# Tuning a nanobody against an AraC-type sugar-binding domain

The target is an AraC-type arabinose-binding/dimerisation domain from an unclassified betaproteobacterium. The site spans several strands, a short helix and neighbouring loops, mixing hydrophobic side chains with acids and arginines.

Target: MDNDLKIVRREQSARSRQHRGVLTQVIFECDALEVLRTEMDAGSAFDSLEFGDFSAVHFVIGGTPVFRTQHQSADLMPGDSIIFNDERPYTILNGAPSRSVILSILFKTFVTETRA

Starting nanobody: QVQLQESGGGLVQAGGSLRLSCAASGTTVSKNVNGWYRQAPGKEREFVAAIKIRGKILYADSVKGRFTISRDNAKNTVYLQMNSLKPEDTAVYYCAVIVREEFRGFGPRYWGQGTQVTVSS

Folding the sequences together gives this model.
Amino acid sequence: MDNDLKIVRREQSARSRQHRGVLTQVIFECDALEVLRTEMDAGSAFDSLEFGDFSAVHFVIGGTPVFRTQHQSADLMPGDSIIFNDERPYTILNGAPSRSVILSILFKTFVTETRA
Amino acid sequence: QVQLQESGGGLVQAGGSLRLSCAASGTTVSKNVNGWYRQAPGKEREFVAAIKIRGKILYADSVKGRFTISRDNAKNTVYLQMNSLKPEDTAVYYCAVIVREEFRGFGPRYWGQGTQVTVSS
């Protein structure tokens, strides 16, 4: 048995992708679920459309990012969690000069096909 | 690689209609998230509409009921039908695609060059 313990090191580049000041590491994936660690440089952002058809729960590990939709904005602190419905896109923005670190769980919801 | 070309912009009277098209190459629209954004002078680019991979559609509240996003998979093209246009709809409109079919986590986003829509009162 060769998989009793798996450690995903922070510095492992093979499981990481950098895009527009956002460094994303895939910690775990299967068909239904992806777990991501995301490091955000000052001024960087990601939005919910970048997850494709996945929904997400986000956990703020470090920094003070901002959750933003068309209608609302909320300042976040380490320890905060974000649960949002799929009614509209949202953005997570690091407007602070220091890094933000976010753990995200991406998951599929039921998608009702249009019958018309 | 991935290229997006918008067309269909122009000048129209308030209350009028326009249909924007976004022809894609280097990717398949039916396997991606497709979206429209707009940017008025002096303002940030804002979300207008999106159609997700399995067909869920989202609209900005300011356009809901007036604009319709759709795609034609055979033509690899995304559309934005804009009805009941208002002067505040005046902007450069950009199509975007978020390519998820081969990526985990955040999919990369590609942009078109934009098409001007001007709505006169």

Numbering runs sequentially along each chain, rather than by an antibody scheme. All structures and outcomes here are computed, and none has been confirmed by experiment. Each mutant changes the binder and is compared with the running best, initially the starting nanobody.

## Mutant 1

Q: What do L58Y in CDR2 and R104F and G107W in CDR3 do?

A: Predicted binding is greatly reduced. All three aromatics find contacts, with Y58 covering target E87, R88 and P89. But the binder loses salt bridges from R104 to target E29 and from R100 to target E34, which extra packing may not repay.

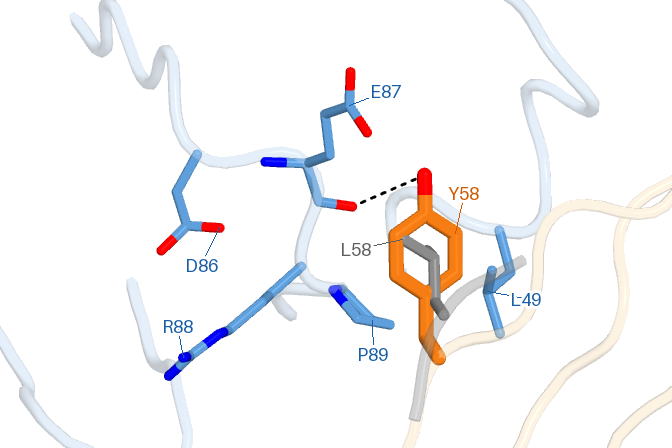
L58Y near target E87, R88 and P89, with the old side chain gray, the new one orange and target residues blue. The close-ups each come from a single predicted structure, whose polar contacts are dashed; the discussion ignores those that don't recur across predictions.

## Mutant 2

Q: How does I98V with R104F fare in CDR3?

A: It comes out behind in the prediction. The shorter V98 keeps target E50 but no longer reaches L49. F104 gives up the bridge to target E29 and only grazes R15 and E34.

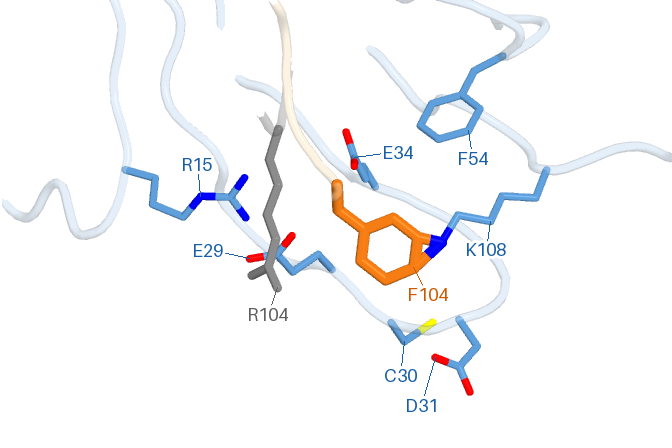
R104F near target R15, E29 and E34, with the old binder superimposed on the new pose.

## Mutant 3

Q: What about F106L and R109K, further along CDR3?

A: The pair is predicted to be neutral and is not kept. L106 touches less, but retains target F46, E50 and F51 and the backbone hydrogen bond to R17. K109 still pairs with target D47, though not E50. The retained contacts may be the ones that matter most.

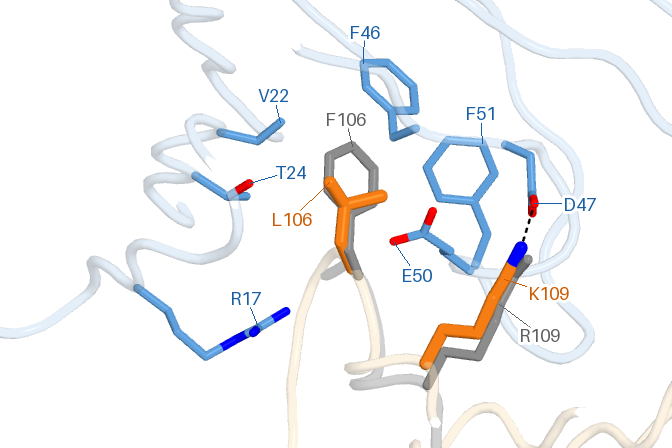
F106L and R109K among target R17, F46, D47, E50 and F51.

## Mutant 4

Q: What happens with R104W and F106Y?

A: Predicted binding is weaker. Y106 reproduces the phenylalanine's contacts, while W104 trades the bridge to target E29 for packing on L36. Binder R100 also loses target E34, so lost charge pairing is a plausible cause.

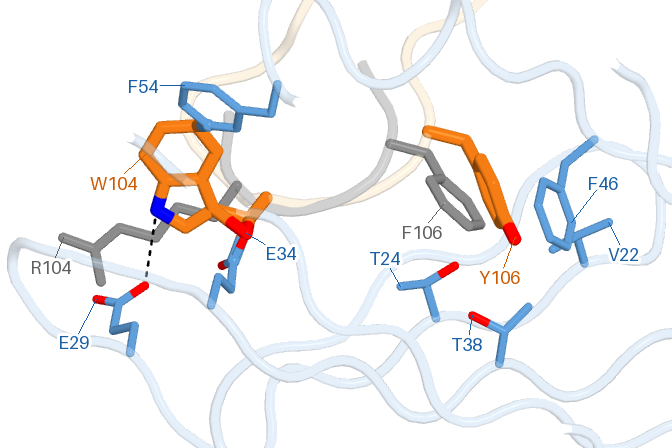
F106Y and R104W near target T24, E29, E34 and F46.

## Mutant 5

Q: How do I53R and K56E in CDR2 combine with R104L?

A: They are predicted to be strongly deleterious, and no reliable pose emerges. K56 normally pairs with target D86, so a glutamate there could be repelled, but the three changes cannot be separated.

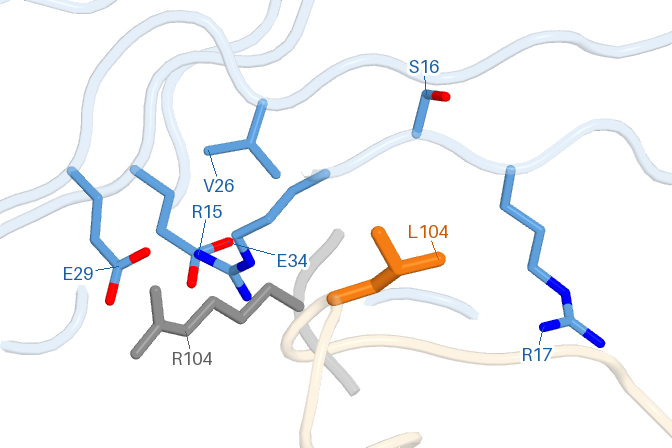
R104L near target R15, E29 and E34.

## Mutant 6

Q: What follows from V33D in CDR1 and R54M in CDR2?

A: Predicted binding falls sharply, leaving the pose uncertain. V33 normally rests against target L49 and G52, probably a poor place for a charge. Methionine also cannot reproduce R54's salt bridge to target D53.

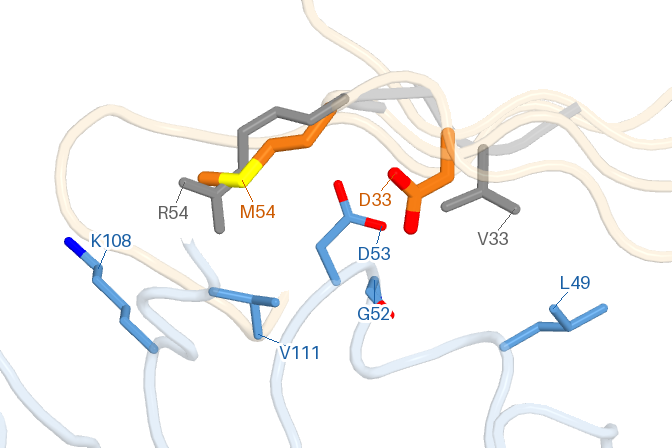
R54M and V33D near target L49, G52 and D53.

## Mutant 7

Q: And K52T in CDR2 with R104L?

A: This mutant comes out far behind in the prediction, with no dependable pose. In the running best, K52 lies against target D53 and R104 pairs with E29. Removing both positive charges may weaken the fit to these acids.

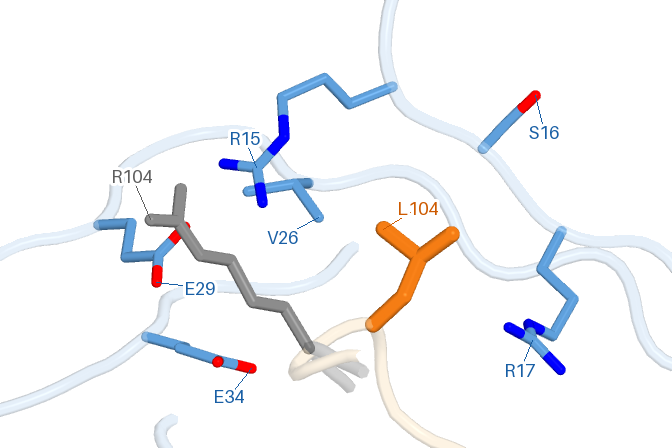
R104L beside target R15, V26 and E29.

## Mutant 8

Q: What do I53L and L58F do within CDR2?

A: They are predicted to diminish binding. L53 keeps the backbone hydrogen bond to target D53, but F58 sits on E87 instead of P89. Binder K56 gains a bridge to target E87 and loses its hydrogen bond to D86's backbone, suggesting a disturbed fit along this loop.

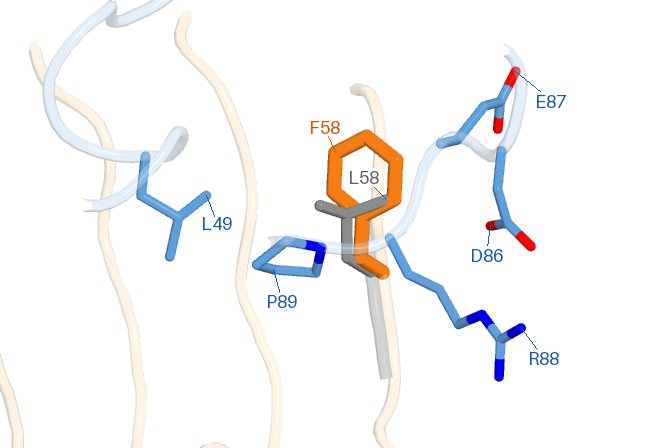
L58F beside target D86, E87 and P89.

## Mutant 9

Q: How does CDR3 respond to R100Y and G105N?

A: Predicted binding is much weaker. R100 bridges to target E34, hydrogen-bonds to F51's backbone and packs against F51, G52 and F54. Tyrosine keeps only F54. N105 loses glycine's backbone bond to target E34, and binder G107 loses its own to E50.

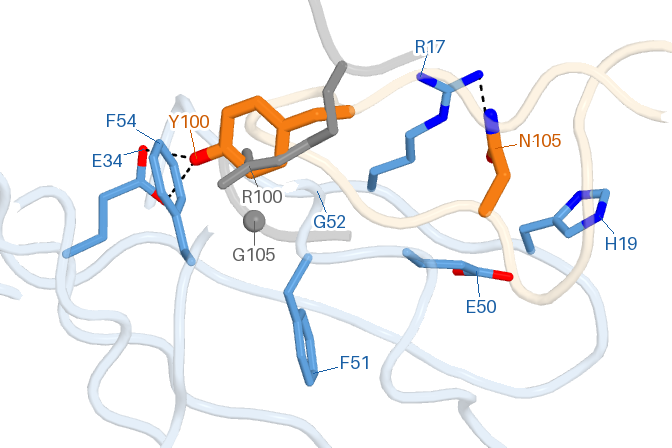
R100Y and G105N near target E34, E50, F51 and F54.

## Mutant 10

Q: What about R100K and G105S at the same positions?

A: The pair is predicted to be highly deleterious. S105 hydrogen-bonds to target E34, but K100 forms no bridge, and binder F106 loses its backbone bond to target R17. Charge alone may not replace arginine's reach and flat, hydrogen-bonding tip.

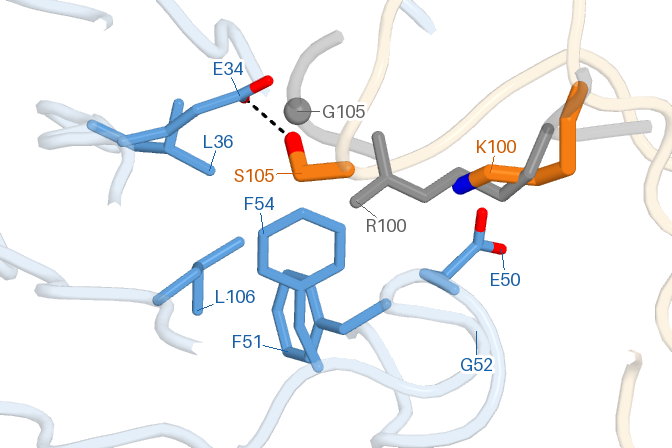
G105S and R100K near target E34, F51 and F54, with the old binder superimposed on the new pose.

## Mutant 11

Q: What is the effect of V33E, K52R and CDR3's P108F?

A: Predicted binding drops steeply and the pose shifts. F108 gains packing on target R17 and H19, and R52 bonds to G52's backbone. However, E33 replaces hydrophobic contact with a negative charge near target D53, a likely repulsion.

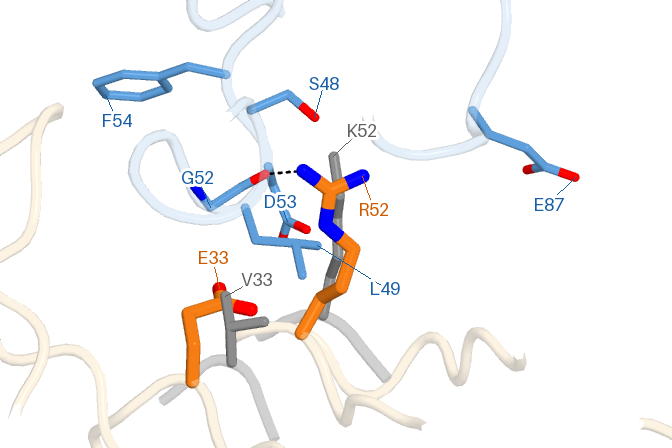
K52R and V33E near target L49, G52 and D53.

## Mutant 12

Q: How do K52H and R104K perform?

A: Predicted binding is severely reduced, and the pose is unresolved. Lysine preserves the charge at 104, whereas the shorter, mostly neutral histidine may suit target D53 poorly. No contacts are available to test that idea.

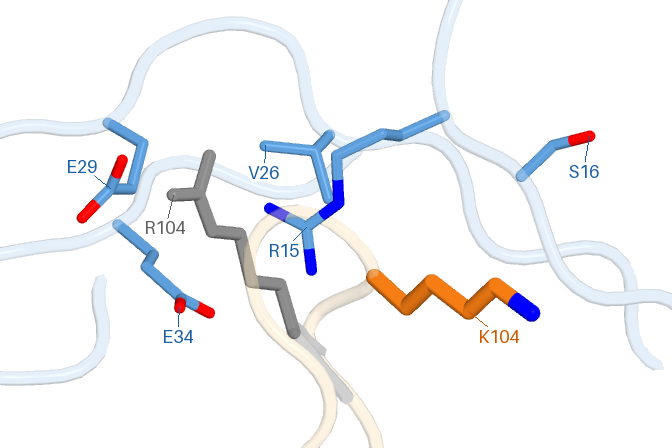
R104K near target R15, E29 and E34.

## Mutant 13

Q: What comes of I53P in CDR2 with F103W and P108I in CDR3?

A: They are predicted to boost binding, and this becomes the running best. Where F103 has no steady contact, W103 lies against target R15 and R17. I108 turns a glancing contact with R17 into packing. These gains may outweigh P53's lost backbone bond to target D53, since arginines offer broad surfaces to rings and aliphatic groups.

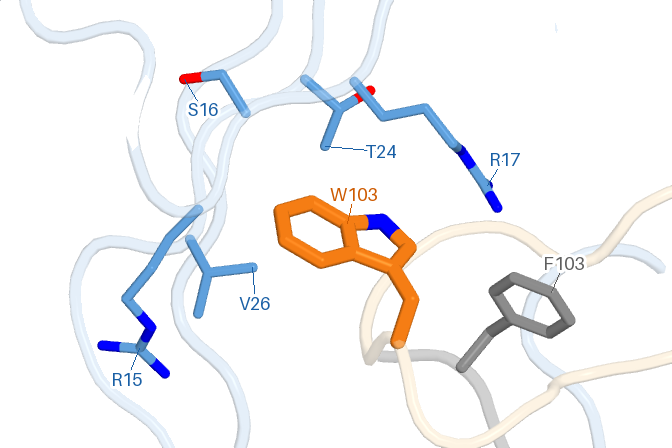
F103W beside target R15, S16 and R17.

## Mutant 14

Q: On this background, what do P53S, L58K and R100Y do?

A: The mutant lands far behind in the prediction, without a trustworthy pose. Tyrosine cannot supply R100's bridge to target E34, and lysine puts a charge where L58 packs against target P89. Either could contribute, as could the more flexible serine.

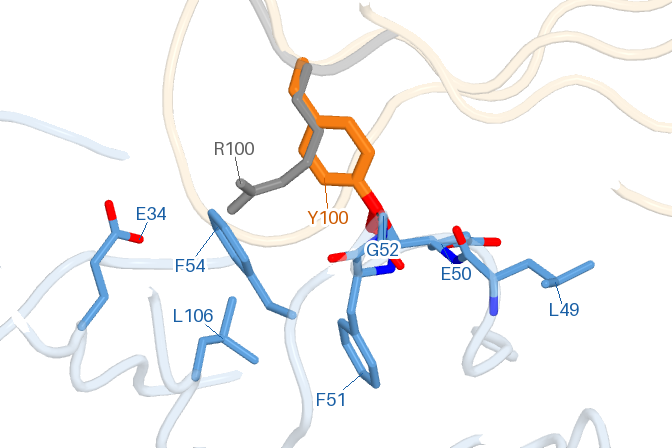
R100Y near target E34, F51 and F54.

## Mutant 15

Q: What happens when R104F is paired with R109Y?

A: Predicted binding is improved, and both changes carry forward. F104 exchanges bridges to target E29 and E34 for packing on R15. Y109 replaces the bridge to target D47 with a hydrogen bond and packs on D47 and E50. R104F also appears in mutants 1 and 2, so its value may depend on its neighbours, or Y109 may supply the gain.

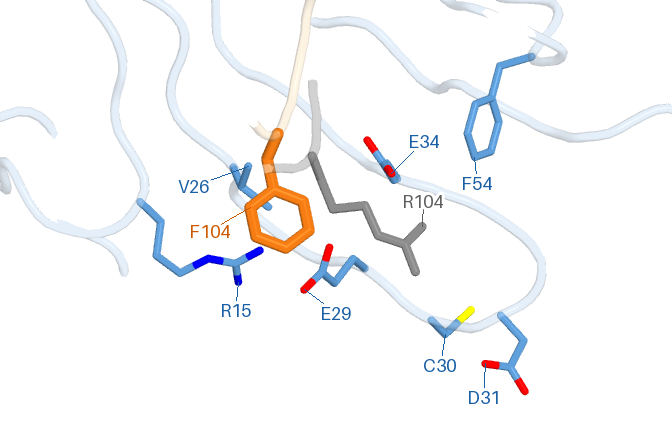
R104F near target R15, E29 and E34.

## Mutant 16

Q: What about E101D and Y109F in CDR3?

A: The pair is predicted to be beneficial and joins the running best. F109 still packs on target D47 and E50, so the hydroxyl seems dispensable. D101 only brushes target R17, but binder E102 gains a backbone bond to target R15 and I98 regains L49, hinting at a better-seated loop.

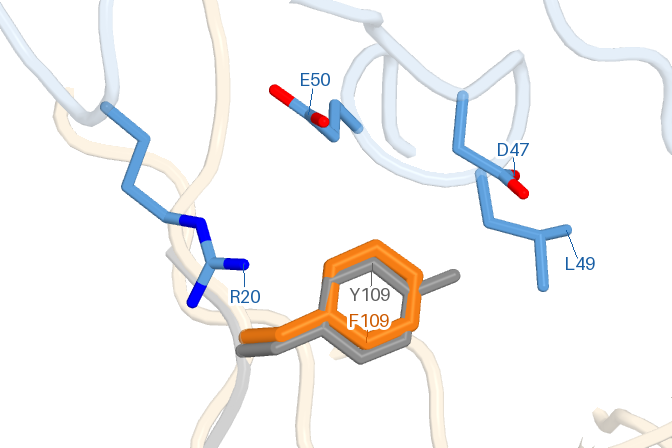
Y109F beside target D47, L49 and E50.

## Mutant 17

Q: How do D101N, G107N and F109I fare?

A: Predicted binding is far weaker, with no credible pose. G107 normally bonds backbone to backbone with target E50, a close approach that a side chain could disturb. Losing the charge at 101 or the ring at 109 may also matter.

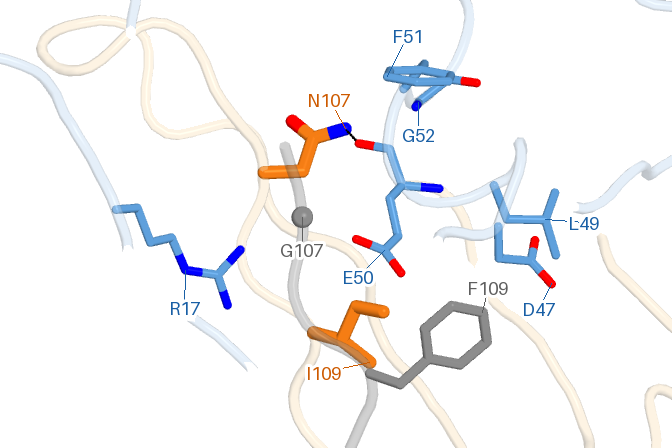
G107N and F109I near target D47, E50 and F51.

## Mutant 18

Q: What do R54K and G105D do?

A: They come out behind in the prediction. K54 preserves the contacts with target D53. D105, however, brings a negative charge close to target E29 and E34, and binder R100 loses its E34 bridge, making repulsion a reasonable explanation.

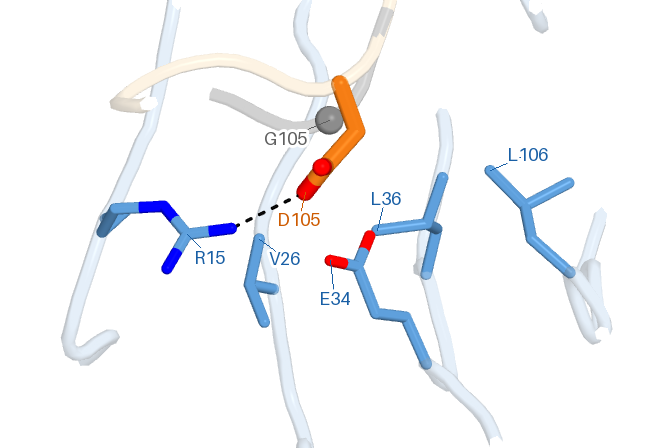
G105D near target V26, E34 and L36.

## Mutant 19

Q: And G105D with K52Q and I108L?

A: These are predicted to diminish binding greatly. Q52 and L108 keep their predecessors' packing, and D105 only skims target E50. Binder R100 again loses target E34, and E102 loses R15, suggesting that CDR3 is unsettled.

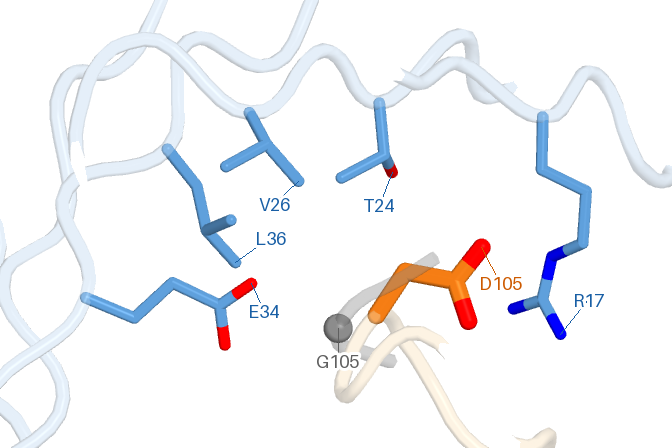
G105D near target T24, E34 and L36.

## What the target wants

The best design is mutant 16, carrying I53P, E101D, F103W, R104F, P108I and R109F. Its modelled interface is confident, and its predicted binding is much stronger than the starting nanobody's.

Final nanobody: QVQLQESGGGLVQAGGSLRLSCAASGTTVSKNVNGWYRQAPGKEREFVAAIKPRGKILYADSVKGRFTISRDNAKNTVYLQMNSLKPEDTAVYYCAVIVRDEWFGFGIFYWGQGTQVTVSS

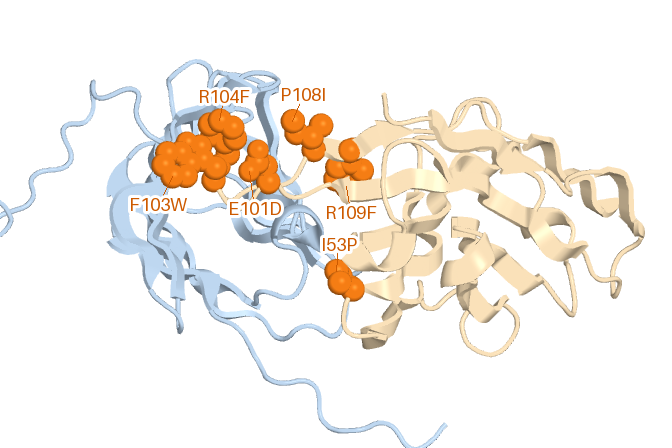
The final complex, with the target pale blue, the binder pale orange and side chains that differ from the start as orange spheres.

The predictions favor a CDR3 with large nonpolar side chains: W103, F104 and I108 along the target's R15 to H19 stretch, and F109 against its D47 and E50. Binder position 106 meets target F46 and F51 with phenylalanine, though leucine appears tolerated. Binder V33, F47, A50 and I98 surround target L49, and L58 covers target P89.

They also favor keeping selected positive charges: binder R100 paired with target E34, K56 with target D86, and K52 beside target D53. Glycines at binder positions 105 and 107 probably let CDR3 sit close.

The things to avoid are acids at binder positions 33, 56 and 105, and replacements for K52, L58, R100 or either glycine. Every mutant with such a change is predicted to bind more weakly, though changes always come in groups, so each individual preference remains an inference.